# A nanobody at the helical surface and strand of a TusA family sulfurtransferase

The starting design was a 124-residue nanobody that lay across a helical surface and a neighbouring strand of its target, a sulfurtransferase TusA family protein from a Gammaproteobacteria bacterium. All structures and binding changes described here were predicted by computation, and none was observed in an experiment.

Target sequence: MNPDKNTLDTIGLLCPIPLIRAQDFVRELAPGTKFLLLASDPGVYYDIPAWCRMHGHELVSVEETQSECVIQMWIQTANKA

Starting nanobody sequence: EVQLVESGGGLVQPGGSLRLSCAASGRIDEIIDMGWYRQAPGKGRELVAGIRGGGGIIGYADSVKGRFTISRDNAKNTLYLQMNSLRPEDTAVYYCAFLILYRSGGTIRLEEYWGQGTLVTVSS

Structure prediction before any mutation:
């Protein structure tokens, strides 16, 4: 997997900006594509699952690096374009 | 673990109202969000309404806007769906779901729990 191609870095950005960036990012992806969201604002734990529910995206996995306060969310885009 | 129990379903005439409840029990750490879903016979499950753990509305399906209201009891882990102006196309099994974040030993788990469902039938 090429993380630079399918990685959206929103570290340092405050909610709702990571969500806005994810919405724009997904427009460039084919249906059923996985991408990695990097974030530091814990508001993404609330914003991203809700967005996935409303648009049929799947939140595949979530990890958090406590030493750097980096949240990693793997998201698969909806199969319908 | 967490158990969700839906109640309040039943048979109702078109234009009628029902109020669904979803009671959560077990170890409940941080509730991220909650929602109501429905599945009509021969169809896939669809989101009806969602609400954040803190009480803010996530949204409603277009087909239920203005007729259904999602809410929660902050003192209890109970989710509600008030359904007004019911139509035959609202006939489905209704499910509640909670998304809960658990933190343990520097790791996280994001777990989704579902109830068994409650049947709503809207028929003249």
């Amino acid at each position: 997997m090429n993380p630079d191609k399918n990685t959206l870095d929103t570290i340092g950005l405050l909610c709702p900006i990571p969500l806005i960036r994810a919405q724009d990012f997904v427009r460039e992806l084919a249906p059923g594509t996985k991408f990695l969201l990097l974030a530091s604002d814990p508001g993404v734990y609330y914003d991203i699952p809700a967005w996935c529910r409303m648009h049929g995206h799947e939140l595949v996995s979530v990890e958090e690096t406590q030493s750097e306060c980096v949240i990693q969310m793997w998201i698969q885009t909806a199969n319908k374009a | 673990e967490v158990q969700l129990v839906e109640s309040g379903g039943g048979l109702v005439q078109p234009g009628g109202s029902l109020r669904l409840s979803c009671a959560a029990s077990g170890r409940i750490d941080e509730i991220i969000d909650m929602g109501w879903y429905r599945q009509a016979p021969g169809k896939g499950r669809e989101l009806v309404a969602g609400i954040r753990g803190g009480g803010g509305i996530i949204g409603y399906a277009d087909s239920v806007k203005g007729r259904f209201t999602i809410s929660r009891d902050n003192a209890k882990n109970t989710l509600y769906l008030q359904m007004n102006s019911l139509r035959p196309e609202d006939t489905a099994v209704y499910y509640c779901a909670f998304l809960i974040l658990y933190r343990s030993g520097g790791t996280i788990r994001l777990e989704e729990y579902w109830g068994q469902g409650t049947l709503v039938t809207v028929s003249s």

Residues are numbered sequentially along each chain, not by an antibody scheme. The nanobody's Asp33, Tyr37, Leu47 and Glu112 surrounded the target's Arg53, while CDR1 met the target's Tyr45 and Tyr46, and CDR2 its Asp47, Ala50 and Met54. CDR3 ran from the target's Pro49 to the strand at Val62 to Glu64. Mutations were made in pairs, always in the nanobody and always on the best design so far.

## Contacts across the three loops

The first design changed Arg52 to Asn and Arg103 to Val. These arginines had formed salt bridges with the target's Asp47 and Glu64, respectively. The pair was predicted to impair binding, and no reliable complex emerged. Removing both positive charges may have weakened the attraction to these acidic sites, although neither mutation could be blamed alone.

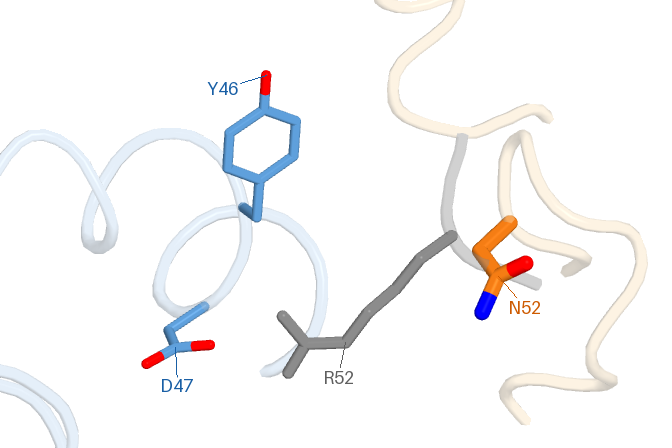
Arg52 to Asn near the target's Tyr46 and Asp47, with the old side chain in gray, the new in orange and target residues in blue. The close-ups each come from a single predicted structure, whose polar contacts are dashed; the text goes by what most predictions agree on, which may be fewer bonds.

Glu30, which hydrogen-bonded to the target's Tyr46, was next changed to Gln, and Gly59, which grazed the target's Met54, to Ala. This design underperformed the start in silico, and its placement was uncertain. An amide generally accepts hydrogen bonds less strongly than a carboxylate, but a methyl group at position 59 might equally have disturbed CDR2.

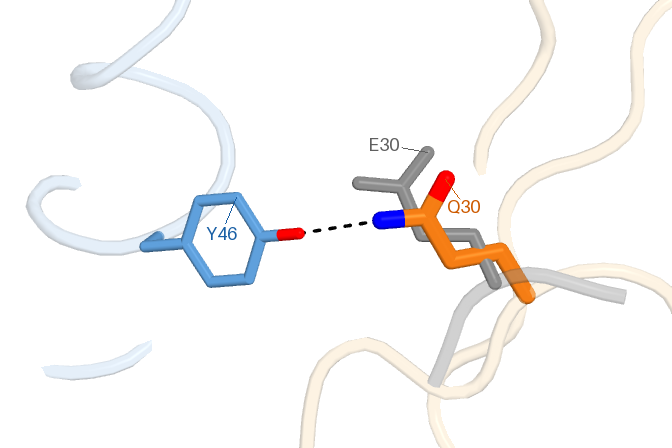
Glu30 to Gln beside the target's Tyr46.

Another design combined Arg52 to Lys, at the bridge to the target's Asp47, with Leu110 to Glu, where the leucine rested on the target's Val62. It was inferior by the score and could not be positioned with confidence. Since lysine preserved the charge, the likelier cause was a carboxylate placed against a nonpolar side chain.

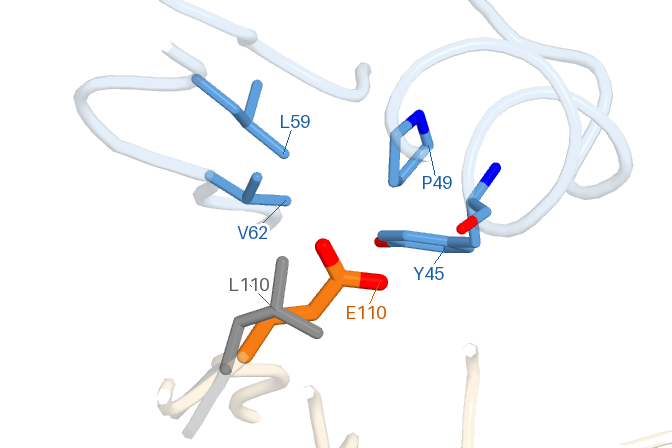
Leu110 to Glu among the target's Tyr45, Pro49, Leu59 and Val62.

In CDR3, Leu99 to Glu was paired with Leu101 to Val. Leu99 had lain against the target's Pro49, whereas Leu101 had no lasting contact. The mutations were expected to reduce affinity and gave no dependable structure. A proline ring offers nothing to compensate a buried charge, so losing the leucine that covered it was a plausible cause.

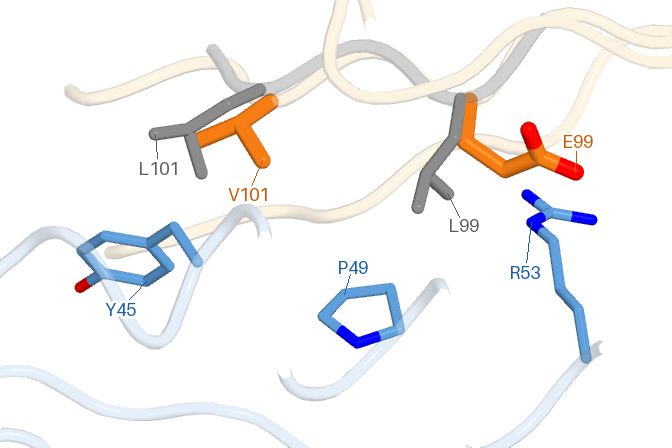
Leu99 to Glu and Leu101 to Val, overlaid on the earlier pose, with the target's Tyr45, Pro49 and Arg53.

Arg52 to Ser again altered the partner of the target's Asp47, this time alongside Gly106 to Glu, at a position that brushed the target's Glu64 and Gln66. Predicted binding was essentially unchanged, and the start remained the best design so far. Ser52 only skimmed the target's Tyr46, and Glu106 its Gln66. The Asp47 salt bridge therefore appeared dispensable.

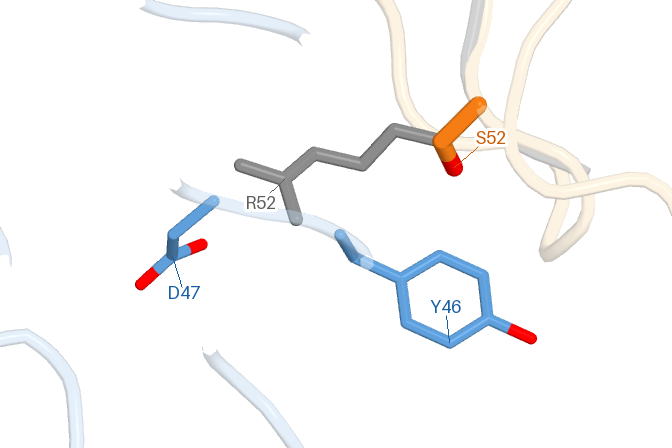
Arg52 to Ser near the target's Tyr46 and Asp47.

## Side chains facing Tyr45, Tyr46 and their neighbours

In CDR1, Ile31 to Val was combined with Ile32 to Tyr. Ile31 had made glancing contact with the target's Tyr46, and Ile32 had nestled against both Tyr45 and Tyr46. The design was predicted to impair binding, and its orientation was unresolved. The space beside the two target rings may have suited a compact aliphatic group better than another ring.

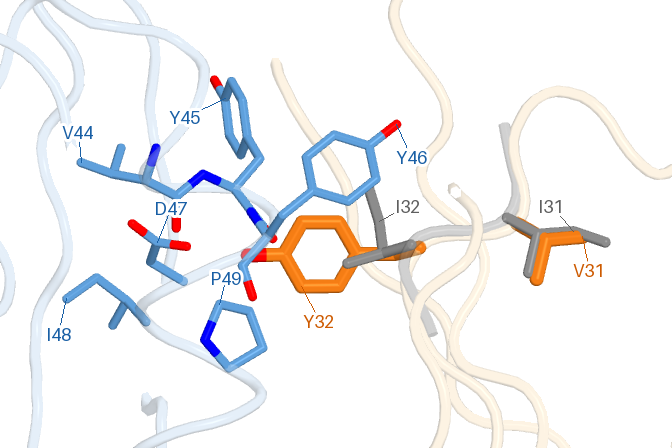
Ile32 to Tyr and Ile31 to Val, overlaid on the earlier pose, with the target's Val44 through Pro49.

Ile32 to Tyr was then tried with Leu99 to Pro, altering the contacts with the target's two tyrosines and its Pro49. This combination underperformed in silico and yielded no trustworthy complex. The repeated result cast suspicion on Tyr32, although proline would also have shortened the side chain at position 99 and constrained the CDR3 backbone.

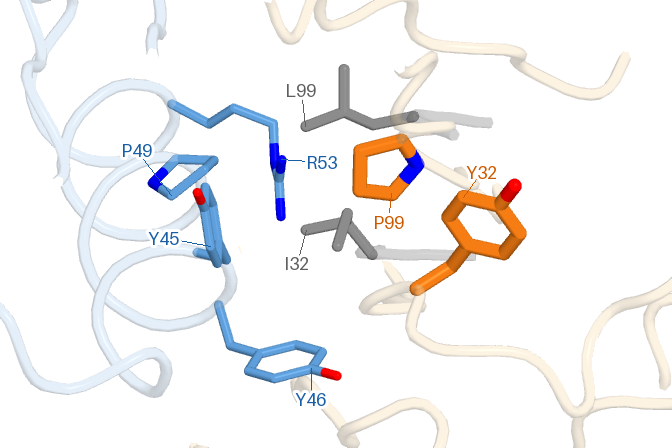
Ile32 to Tyr and Leu99 to Pro with the target's Tyr45, Tyr46, Pro49 and Arg53.

Arg52 to Leu, at the Asp47 salt bridge, came with Ile108 to Leu, where the isoleucine sat against the target's Tyr45, Val62 and Glu63. The design was about level with the start by the score and was not kept. Leu52 lightly touched the target's Tyr46 and Ala50, while Leu108 packed against its Tyr45 and Glu64. A similarly sized residue apparently sufficed to cover Tyr45, and position 52 again managed without a charge.

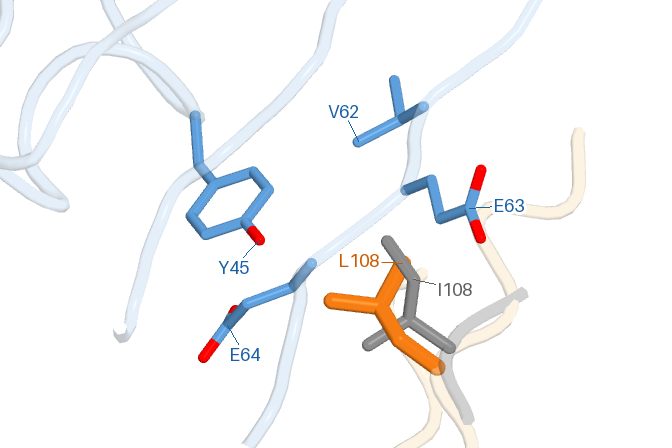
Ile108 to Leu with the target's Tyr45, Val62, Glu63 and Glu64.

The following design changed Ile58 to Met and Ile108 to Trp. Ile58 had covered the target's Ala50 and Met54, and Ile108 had spanned its Tyr45 and strand. Affinity was expected to fall, and no binding mode was well supported. A rigid indole may have fitted poorly beside the strand, or flexible methionine may have held the helical patch less well.

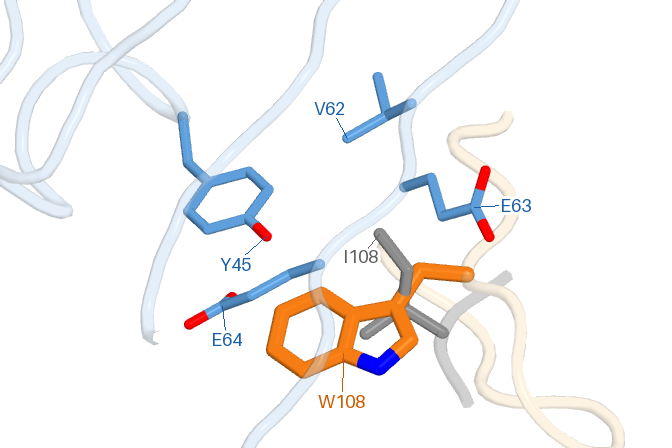
Ile108 to Trp with the target's Tyr45, Val62, Glu63 and Glu64.

Glu30 to Phe and Gly59 to Val revisited the hydrogen bond to the target's Tyr46 and the marginal contact with its Met54. The result was inferior by the score, with the nanobody's position left in doubt. Phenylalanine could not have supplied that hydrogen bond, and valine added bulk where there had been no side chain. Because these positions again changed together, their effects remained inseparable.

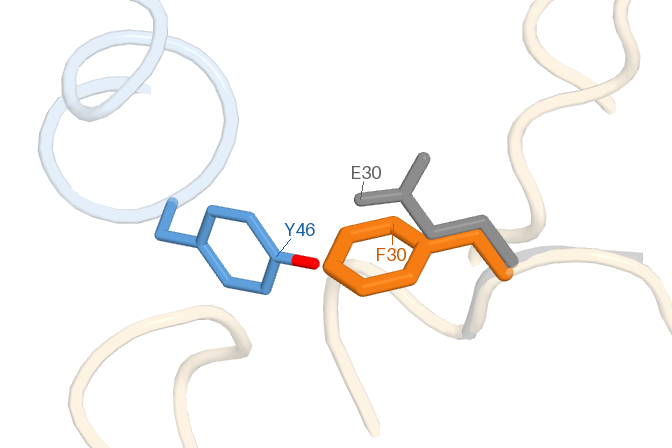
Glu30 to Phe, overlaid on the earlier pose, beside the target's Tyr46.

Ile32 to Lys and Leu99 to Gly replaced the residues lying on the target's tyrosine pair and on its Pro49. Binding was predicted to suffer, and no convincing arrangement was found. One mutation put a charge at a largely nonpolar contact and the other deleted a side chain, so both probably eroded the packing.

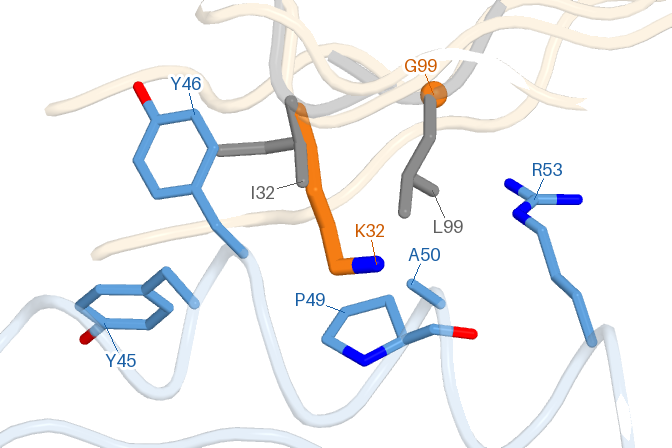
Ile32 to Lys and Leu99 to Gly, overlaid on the earlier pose, with the target's Tyr45, Tyr46, Pro49, Ala50 and Arg53.

## Arg53 and the target's strand

Asp33 to Trp was introduced with Ile108 to Met. Asp33 had packed and formed a salt bridge with the target's Arg53, and Ile108 had contacted its Tyr45, Val62 and Glu63. The design underperformed the start in silico and lacked a reliable pose. Exchanging a small counter-charge for a bulky ring seemed the more disruptive mutation, though methionine may have contributed.

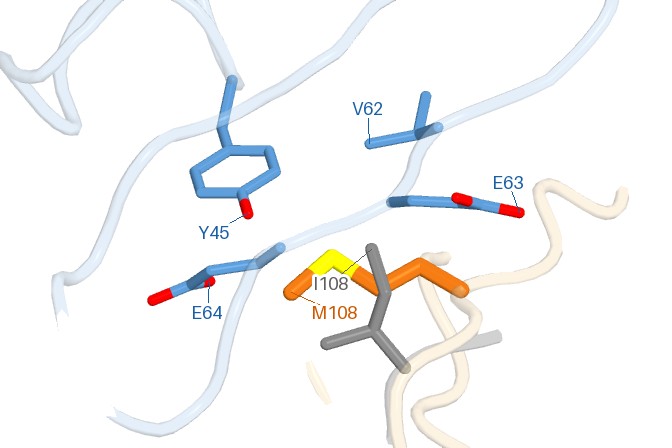
Ile108 to Met with the target's Tyr45, Val62, Glu63 and Glu64.

Next came Ile100 to Leu, at a position without steady target contact, and Ile108 to Arg, at the site between the target's Tyr45 and strand. The pair was predicted to improve binding greatly, making this the best design so far. Leu100 still had no persistent contact. Arg108 packed against Tyr45, formed a salt bridge with the target's Glu64 and hydrogen-bonded to that residue's backbone.

The interface also shifted elsewhere. The nanobody's Thr107 settled on the target's Glu64 and Gln66, and Leu110 reached Tyr45, while Ile32 left Tyr45 and the salt bridges of Arg52 and Arg103 disappeared. The gain may have reflected a better seating of CDR3 along the strand, but it could not be assigned to one mutation or bond.

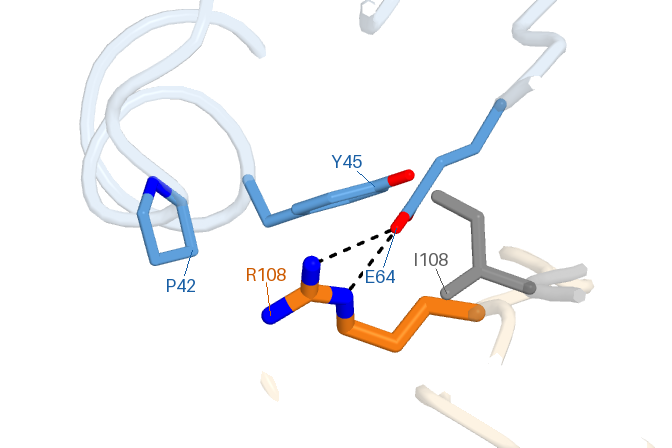
Ile108 to Arg, with the old binder overlaid on the new pose, near the target's Pro42, Tyr45 and Glu64.

On this background, the nanobody's Gly53 was changed to Ala and Arg103 to Thr, neither residue having a steady target contact at this stage. The design was expected to enhance affinity and became the best design so far. Ala53 remained out of regular contact, and Thr103 just reached the target's Gln66. Main-chain hydrogen bonds appeared from the nanobody's Gly106, Arg108 and Leu110 to the target's Gln66, Glu64 and Val62, respectively, while Glu30 lost its packing on Tyr46 and Thr107 its packing on Glu64 and Gln66. This alternating pattern resembled β-strand pairing, suggesting an indirect effect on loop conformation.

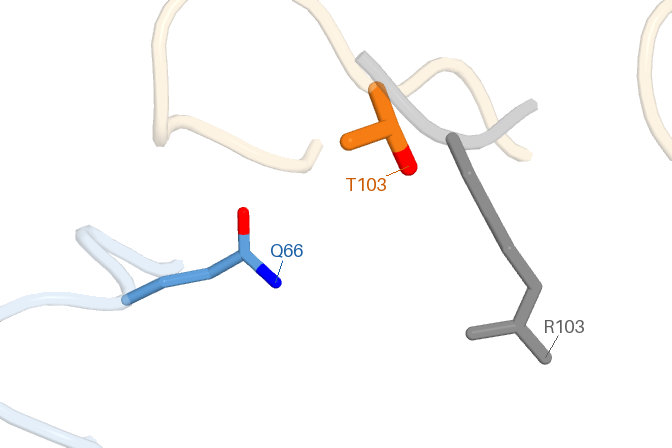
Arg103 to Thr beside the target's Gln66.

Asp33 to Leu was then combined with Phe98 to Ala. Asp33 still held its salt bridge with the target's Arg53, which Phe98 touched only faintly. The design was far inferior by the score to the best design so far, and no credible complex was obtained. Leucine removed a counter-charge from Arg53, and losing the large Phe98 side chain may also have unsettled the base of CDR3.

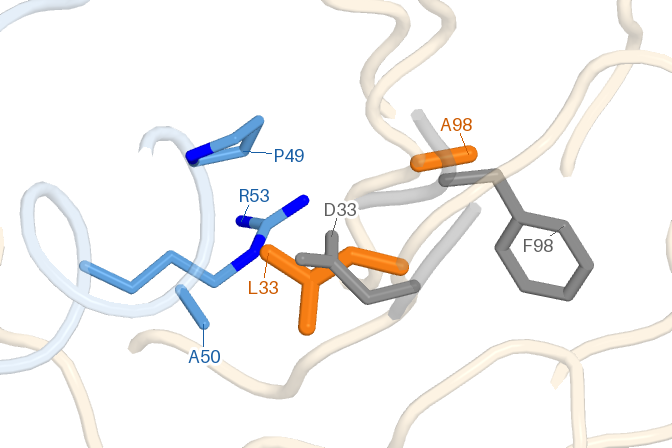
Asp33 to Leu and Phe98 to Ala, overlaid on the earlier pose, with the target's Pro49, Ala50 and Arg53.

Tyr102 to Phe, at a position with no stable contact, accompanied Arg108 to Ile. The arginine had packed against the target's Glu64 and Gln66 and bound Glu64 through both a salt bridge and the main chain. This design outperformed the best design so far in silico and replaced it. Phe102 made no steady contact, while the restored Ile108 kept the main-chain bond and packed against the target's Tyr45, Glu64 and Gln66. The salt bridge was thus apparently unnecessary. A β-branched residue may have suited the paired strand, although Phe102 could have contributed indirectly.

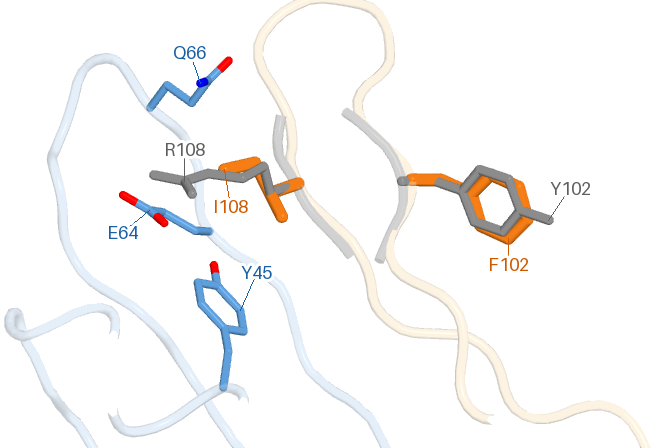
Arg108 to Ile and Tyr102 to Phe with the target's Tyr45, Glu64 and Gln66.

Asp33 to Asn and Ile58 to Leu made conservative changes at the salt bridge to the target's Arg53 and the packing on its Ala50 and Met54. They were predicted to impair binding and were not retained. Asn33 offered Arg53 only a hydrogen bond, Leu58 preserved both packing contacts, and the nanobody's Arg52 lost a hydrogen bond to the backbone of the target's Tyr46. The missing charge at position 33 was the likeliest explanation, consistent with the tryptophan and leucine designs.

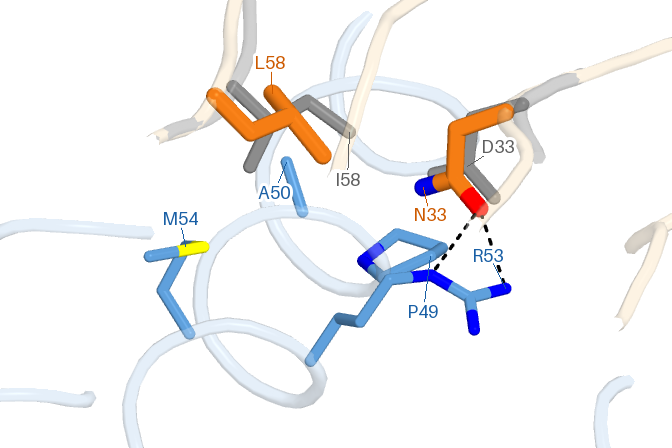
Ile58 to Leu and Asp33 to Asn with the target's Pro49, Ala50, Arg53 and Met54.

## The interface as a whole

The best design overall carried Gly53 to Ala, Ile100 to Leu, Tyr102 to Phe and Arg103 to Thr, with position 108 back at isoleucine. It far outperformed the start in silico, and its interface was confidently modelled. None of the retained mutations made a substantial target contact, so their benefit was probably indirect.

Final nanobody sequence: EVQLVESGGGLVQPGGSLRLSCAASGRIDEIIDMGWYRQAPGKGRELVAGIRAGGGIIGYADSVKGRFTISRDNAKNTLYLQMNSLRPEDTAVYYCAFLLLFTSGGTIRLEEYWGQGTLVTVSS

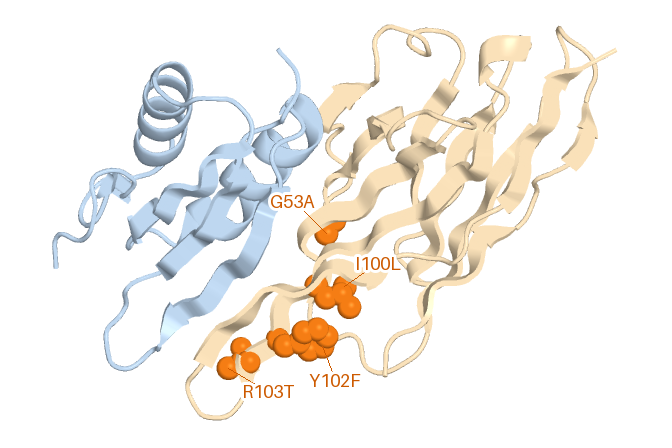
The final complex, with the target in pale blue, the nanobody in pale orange and side chains differing from the start as orange spheres.

The predictions favored acidic partners for the target's Arg53 at nanobody positions 33 and 112, supported by Tyr37 and Leu47. They also favored aliphatic packing, with Ile32 on the target's Tyr46, Leu99 on Pro49, Ile58 on Ala50 and Met54, and Leu101, Ile108 and Leu110 around Tyr45. Glu30 supplied a hydrogen bond to Tyr46. Along the strand, the preferred arrangement paired the backbone of nanobody positions 106, 108 and 110 with the target's Gln66, Glu64 and Val62, and salt bridges to its Asp47 and Glu64 appeared optional.

The predictions disfavored designs that neutralized Asp33, put a charge at positions 32, 99 or 110, replaced Leu99 with glycine or proline, placed a large ring at 32 or 108, or altered Glu30 and Gly59 together. Since every mutation had a partner, these preferences were inferred from pairs and were not established for single residues.